The target is a DUF3489 domain-containing protein from Rhodobacterales: MTNTDIQTANGVSATKAVSPKTTRAAQLRQMLTRKSGATIAQIQLAFAWQPHTARAAISSLRKAGAVVERSDTPKGSVYRIVQEDVPQ

The starting binder is a nanobody (VHH), numbered sequentially along its chain: QVQLQESGGGLVQAGGSLRLSCAASGSDFILDGMGWYRQAPGKQRELVAHSTSDGYADYADSVKGRFTISRDNAKNTVYLQMNSLKPEDTAVYYCNAIEFDDGLNPYDYWGQGTQVTVSS

Folding the sequences together gives this model.
């Protein structure tokens, strides 16, 4: 019969008492770290936010130390976290 | 909790100017975003202009070149200079402010609105 895989196969970890692994801040950083980045519209959809909320969230990330690059394209502005590989 | 106080609305003839102000109280921190939306009777609320604490400003296409948003971050106050007003600018103008907690959960605040009426 089943072994320990059932405990993990349900998609709910038995260790869920551990702090939640992703916050909105972590989710947004992950979204912006991808090479494709994200537009304001994509951020709005991902979090169910208004446009001003999405722009303010980028500002909040910058205040927290993220280097967020804006690239203007014909399809709109794309935001991406530029994570330089700085060995420190 | 944050409270917003708008001022500067009123009646003006087409081609005229108004300056809206909105002061936020009740926050110890610089708000991450402040700006203006408007709603005319029978229409959806629409963005007019919105500014982030790091200086990015966004404008609706219909007001670009005529309206200018500015902020005083130390006072958590936002201003909207409205020039070359047109009758289609007639609406209730609502101040909006947004603040995030450490987990990036947003908290929106809205003013009661100030009427702007532009006569032809």
């Amino acid at each position: 019969m089943t072994n320990t895989d059932i405990q993990t196969a349900n998609g709910v970890s038995a260790t869920k008492a551990v702090s939640p692994k992703t916050t909105r801040a972590a989710q947004l950083r992950q979204m912006l770290t991808r090479k494709s980045g994200a537009t304001i519209a994509q951020i709005q959809l991902a979090f169910a936010w208004q446009p001003h909320t999405a722009r303010a969230a980028i500002s909040s990330l910058r205040k927290a130390g993220a280097v967020v690059e804006r690239s203007d394209t014909p399809k709109g502005s794309v935001y991406r976290i530029v994570q330089e590989d700085v060995p420190q | 909790q944050v409270q917003l106080q708008e001022s500067g609305g009123g009646l003006v003839q087409a081609g005229g100017s108004l300056r809206l102000s909105c002061a936020a109280s009740g926050s110890d921190f610089i708000l991450d975003g402040m700006g203006w939306y408007r709603q005319a009777p029978g229409k959806q609320r629409e963005l007019v202009a919105h500014s982030t604490s790091d200086g990015y400003a966004d404008y609706a296409d219909s007001v670009k070149g005529r309206f200018t948003i500015s902020r005083d971050n130390a006072k958590n106050t936002v201003y909207l200079q409205m020039n070359s007003l047109k009758p289609e600018d007639t609406a209730v103008y609502y101040c909006n402010a947004i603040e995030f907690d450490d987990g990036l959960n947003p908290y929106d605040y809205w003013g009661q609105g100030t009427q702007v009426t532009v006569s032809s």

The site is mostly helical and rich in basic residues. The binder's CDR2 faces target R55, S59, R62 and R70, and its CDR1 reaches target K63. CDR3 covers a largely nonpolar patch around target A25, L28, W49, T53 and A57, while several binder side chains surround target H52. All structures and binding outcomes here are computational estimates, and none has been measured.

## Variant 1

L31P/E99Q/P106E is predicted to weaken binding. The complex has no reliable pose, so new contacts cannot be read. Binder L31 and E99 have no steady partners, but P106 rests on target W49 and T53, where a charged glutamate may fit poorly. The starting sequence remains the working design.

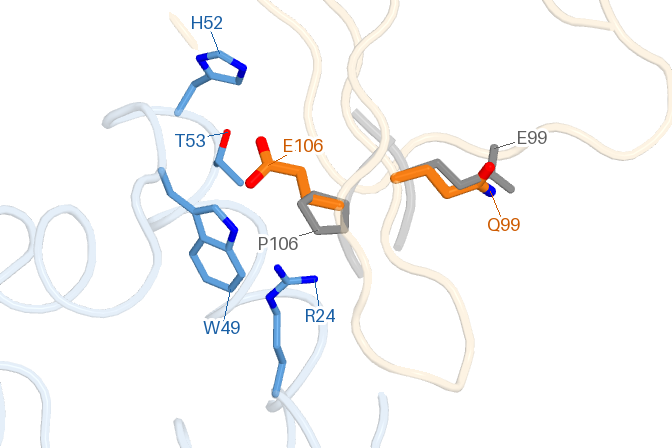
P106E and E99Q are overlaid on the earlier pose near target W49 and T53, with old side chains gray, new ones orange and target residues blue. These views use one predicted model apiece and draw its polar contacts as dashes; the description keeps to bonds found in a majority of the models.

## Variant 2

With H50R/I98D, predicted affinity falls sharply. Both original residues lie against target H52, and binder I98 also meets target T53. Placing two charges in this snug spot is probably costly, though the variant's pose is too uncertain to confirm it.

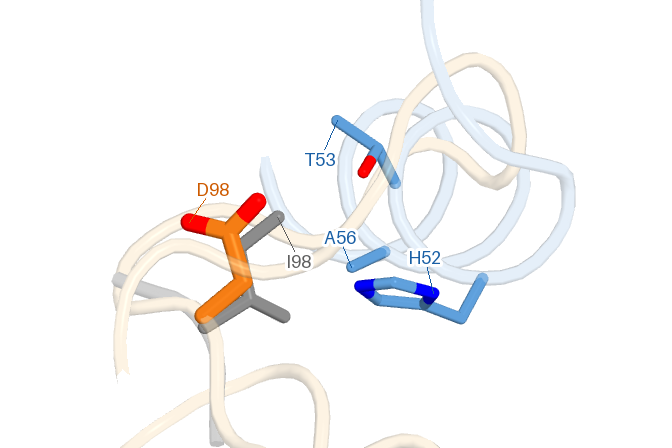
I98D is laid onto the earlier pose beside target H52, T53 and A56.

## Variant 3

D32L/S53A/G103R is predicted to be strongly deleterious, and no dependable pose emerges. Leucine cannot replace the salt bridge from binder D32 to target K63, and alanine lacks the hydroxyl that S53 offers target S59. The new arginine may also be repelled by the basic surface.

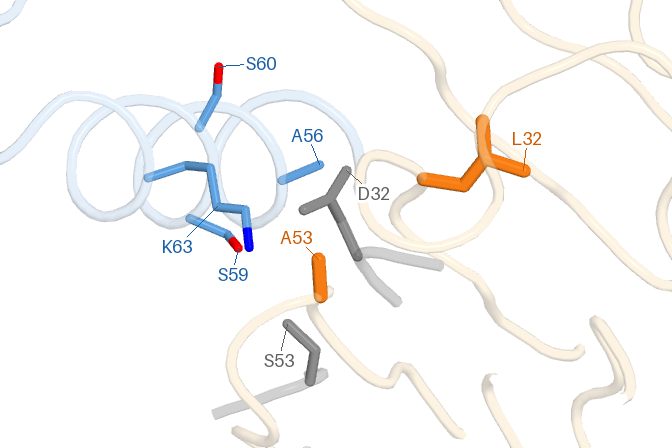
D32L and S53A are shown with target A56, S59, S60 and K63.

## Variant 4

Y56D/D58K/P106T is predicted to bind much more weakly, again without a settled pose. Binder Y56 lies against target R55 and R70, and D58 forms a salt bridge with that same R55. Losing the ring and reversing the charge plausibly undoes this grip, while threonine replaces the proline facing target W49.

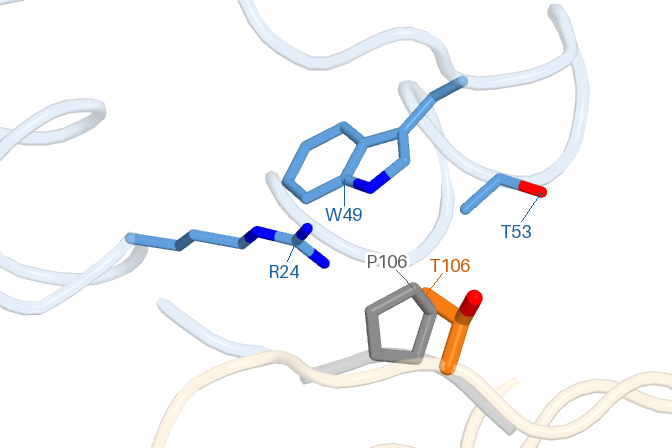
P106T is shown near target R24, W49 and T53.

## Variant 5

Predicted affinity falls with Y56N/N96S/P106Y. The swaps shorten binder Y56, beside target R55, and N96, which hydrogen-bonds to target H52, and add bulk facing target W49. With the pose unresolved, the cause stays open.

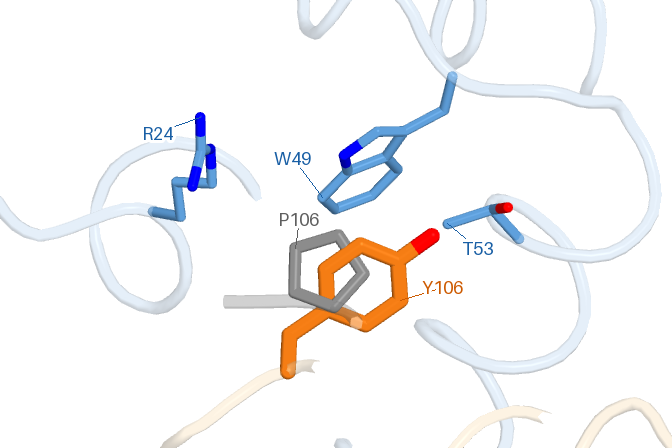
P106Y is overlaid on the earlier pose near target W49 and T53.

## Variant 6

G33F/Y56F/I98Y is predicted to weaken binding greatly and yields no trustworthy pose. Binder G33 grazes target A56 and I98 sits on target H52 and T53, so two added rings may crowd the helix. Y56F keeps its ring but drops the hydroxyl available to target R55.

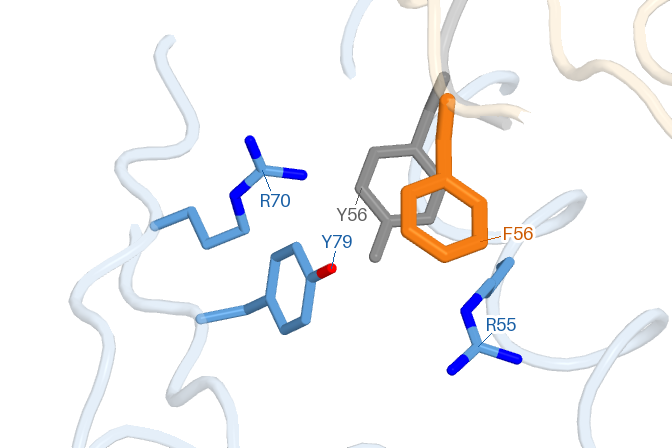
Y56F is shown with target R55, R70 and Y79.

## Variant 7

E99Q/G103L/D108Q is predicted to bind much more tightly and becomes the working design. Binder L103 keeps the glycine's backbone hydrogen bond to target A25 and adds packing on target T23. Q99 only brushes target K63, and Q108 gives up the aspartate's hydrogen bond to target H52.

Binder N96 and I98 also leave target H52, while framework L47 arrives there and Y37 gains a hydrogen bond to target Q50. The leucine's new contact is a plausible contributor, but no swap is isolated.

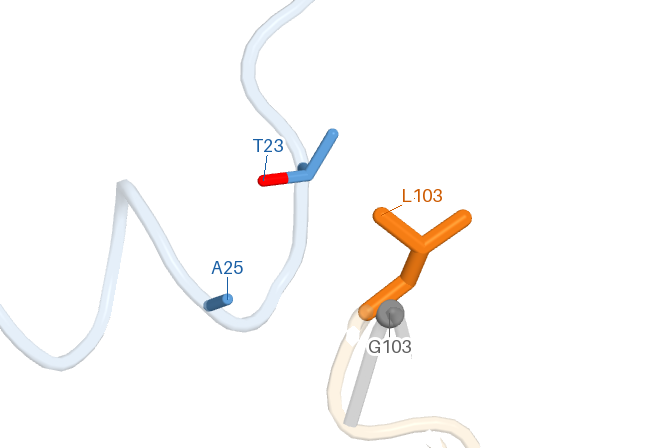
G103L is shown beside target T23 and A25.

## Variant 8

I30S/L103D/L104F is predicted to be deleterious. Binder S30 preserves a backbone hydrogen bond to target K63, and F104 extends the leucine's contacts to target A57 and S60. D103, however, loses both the packing on target T23 and the backbone bond to A25, which may outweigh the ring's wider reach.

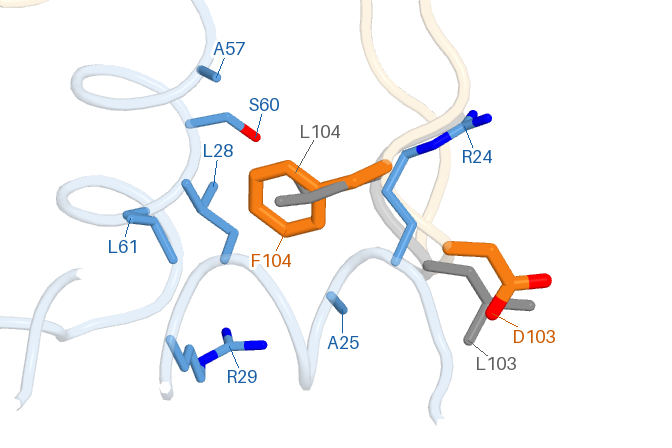
L104F and L103D are shown near target R24, A25, L28 and L61.

## Variant 9

H50S/Y56E/N105Y is predicted to bind more weakly. Binder S50 gains a hydrogen bond to target H52, and E56 trades target R55 for salt bridges with R62 and R70 and a hydrogen bond to Y79. Binder Y105 loses the asparagine's bond to target R24, and L103 loses its backbone bond. The new charge pairs apparently do not compensate.

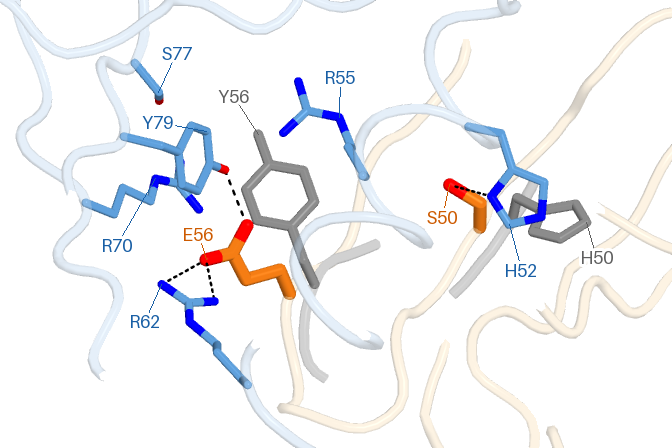
Y56E and H50S are shown with target H52, R55, R62, R70 and Y79.

## Variant 10

For T52S/Y56H/N105R, predicted affinity drops. Binder S52 and H56 both stay on target R55, but the smaller ring no longer reaches target R70. Binder R105 finds no steady partner, perhaps repelled by target R24, and the backbone bond from binder L103 is again lost.

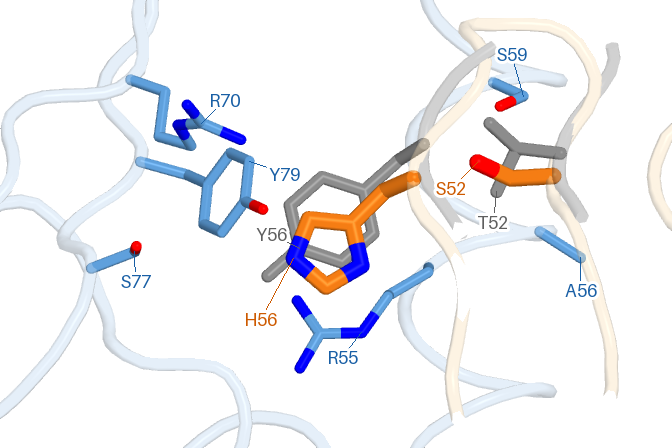
Y56H and T52S are shown near target R55, S59 and R70.

## Variant 11

N105Q/P106S is predicted to weaken binding. Binder P106 now only skims target R24 and W49, and serine makes no steady contact. Glutamine retains the amide yet loses the bond to target R24, suggesting that length matters. The backbone bond from binder L103 goes too, possibly because the loop loosens.

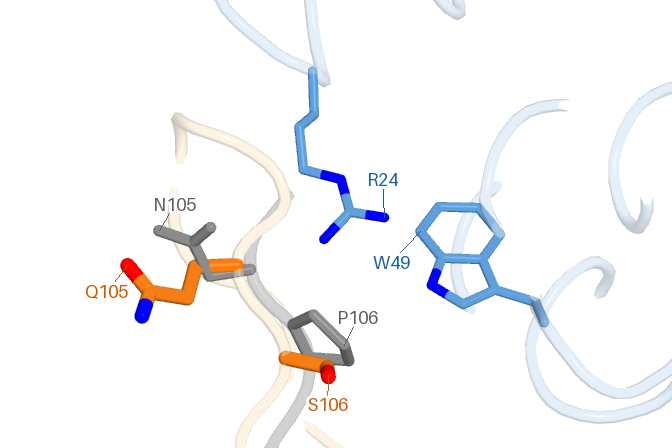
P106S and N105Q are shown with target R24 and W49.

## Variant 12

Predicted affinity falls steeply with S53R/D54L/L103V, and the pose becomes unreliable. The swaps remove the side chains that hydrogen-bond to target S59 and pair with R62, and shorten the one on target T23. A bulky positive residue near target R62 and K63 is a likely liability.

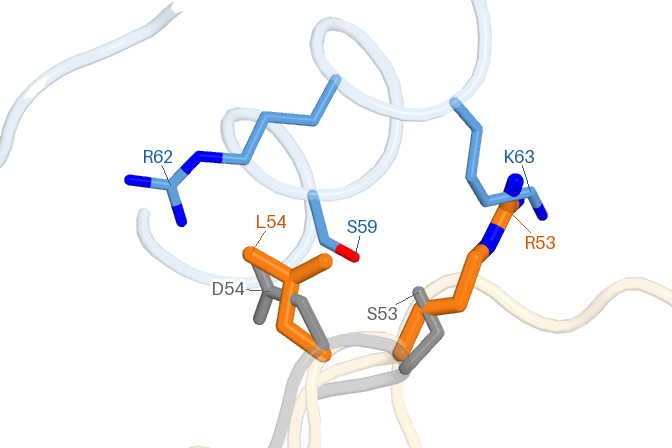
D54L and S53R are laid onto the earlier pose near target S59, R62 and K63.

## Variant 13

L31P/D102Y is predicted to be beneficial and is carried forward. Binder position 31 just brushes target K63 before and after, as position 102 does target A25, so contacts do not explain the gain. Proline might stiffen CDR1. With L31P and E99Q now both accepted, P106E looks the likeliest problem in variant 1, although the background differs.

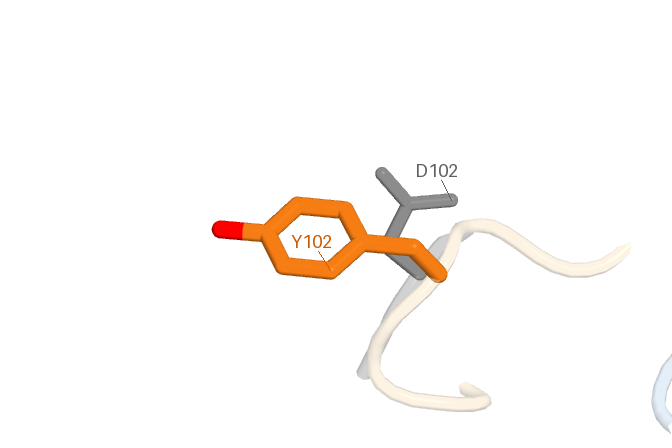
D102Y is shown with no target residue close enough to draw.

## Variant 14

H50L/L104Y/P106V is predicted to bind far more weakly. Each new side chain gains contacts: binder L50 with target R55, V106 with target W49 and T53, and Y104 through hydrogen bonds to target S60 and the L61 backbone. But binder L103 loses target T23 and A25, and L47 leaves target H52. The larger ring may displace CDR3.

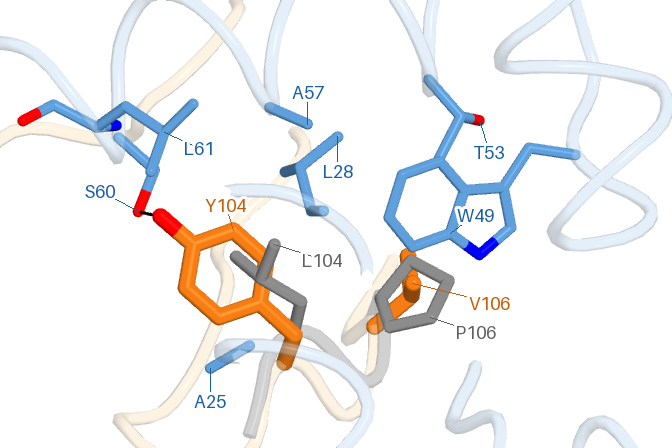
L104Y and P106V are shown near target L28, W49, S60 and L61, with the old binder laid onto the new pose.

## Variant 15

T52D/D54Q/A57P is predicted to strengthen binding and joins the working design. Binder D52 still lies against target R55, now with a complementary charge. Q54 exchanges a salt bridge for a hydrogen bond and packing with target R62. Binder P57 has no steady contact but may brace CDR2.

Binder D32 and S53 gain backbone hydrogen bonds to target S59, and I30 settles against target K63, suggesting a closer fit. The bond from binder L103 to target A25 disappears, so its loss alone seems insufficient to explain the earlier declines.

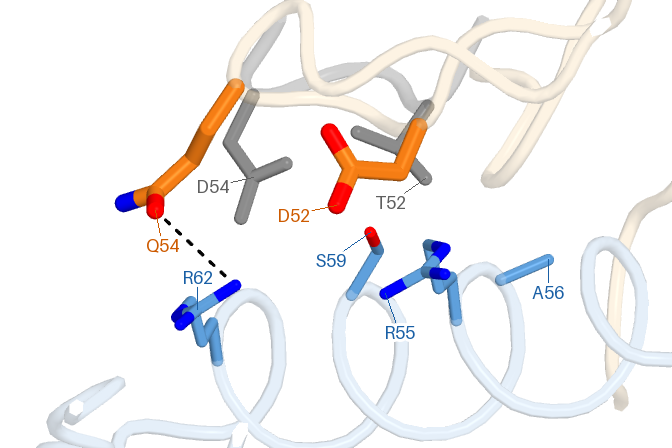
T52D and D54Q are shown with target R55, S59 and R62.

## Variant 16

G33W/I98S is predicted to be strongly deleterious, with no credible pose. Both original residues face target A56. Tryptophan probably has no room where glycine sat, echoing variant 6, and serine gives up the isoleucine's nonpolar surface.

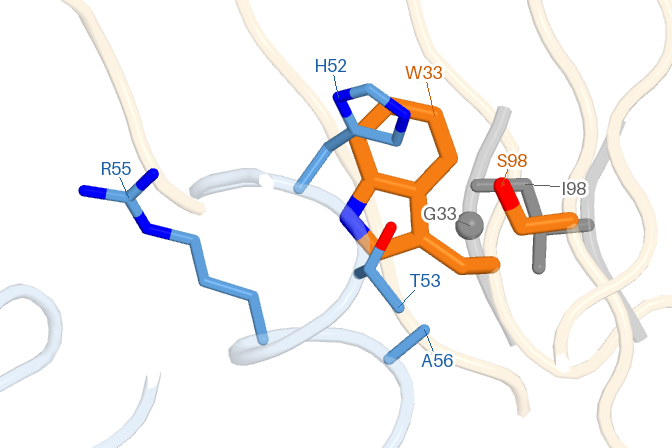
G33W and I98S are shown near target H52, T53, R55 and A56.

## Variant 17

With F100W/L103F/N105H, predicted affinity falls sharply. Binder W100 keeps the phenylalanine's contacts and adds target T53, while F103 stays on target T23. H105 loses the bond to target R24, and in CDR1, I30 leaves target K63 and D32 loses its backbone bond to target S59. The larger rings may shift the whole binder.

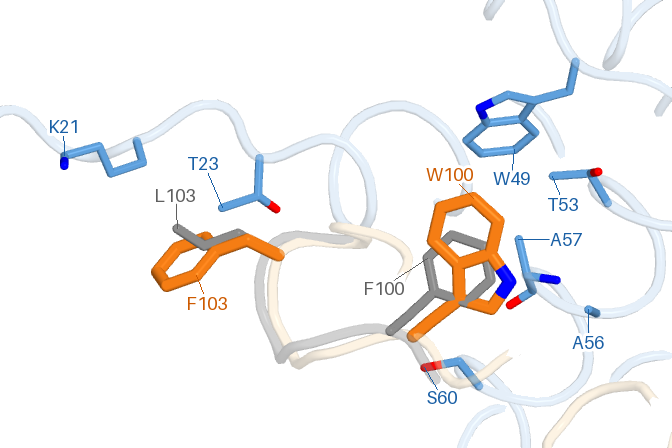
F100W and L103F are shown with target T23, W49, T53 and A56.

## Final design

Variant 15 is the best overall, with a confidently modelled interface and much tighter predicted binding than the start. It carries L31P/T52D/D54Q/A57P/E99Q/D102Y/G103L/D108Q.

Its sequence is: QVQLQESGGGLVQAGGSLRLSCAASGSDFIPDGMGWYRQAPGKQRELVAHSDSQGYPDYADSVKGRFTISRDNAKNTVYLQMNSLKPEDTAVYYCNAIQFDYLLNPYQYWGQGTQVTVSS

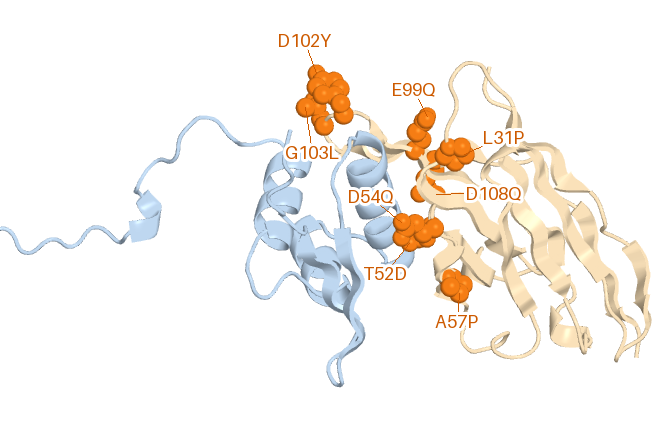
The final complex shows the target in pale blue, the binder in pale orange and the changed side chains as orange spheres.

## What the target wants

Every variant combines swaps, so preferences at single positions are inferences. The predictions favor acidic and polar side chains along the basic face: binder D32 at target K63, D52 and D58 at target R55, S53 at target S59, and Q54 at target R62. Binder Y56 supplies a ring against target R55 and R70, while Y37, L47 and H50 surround target H52.

In CDR3, they favor nonpolar side chains of the present size: binder I98 on target A56, F100 on target W49 and A57, L103 on target T23, and L104 on target A25 and L28. Binder N105 offers a short amide to target R24, and all its tested replacements lose that bond.

The predictions argue against added positive charge, rings at binder G33, larger rings at 100, 103 or 104, and replacing Y56 or P106. Extra contacts at one spot often come with losses elsewhere, so the modelled fit of all three loops appears to matter most.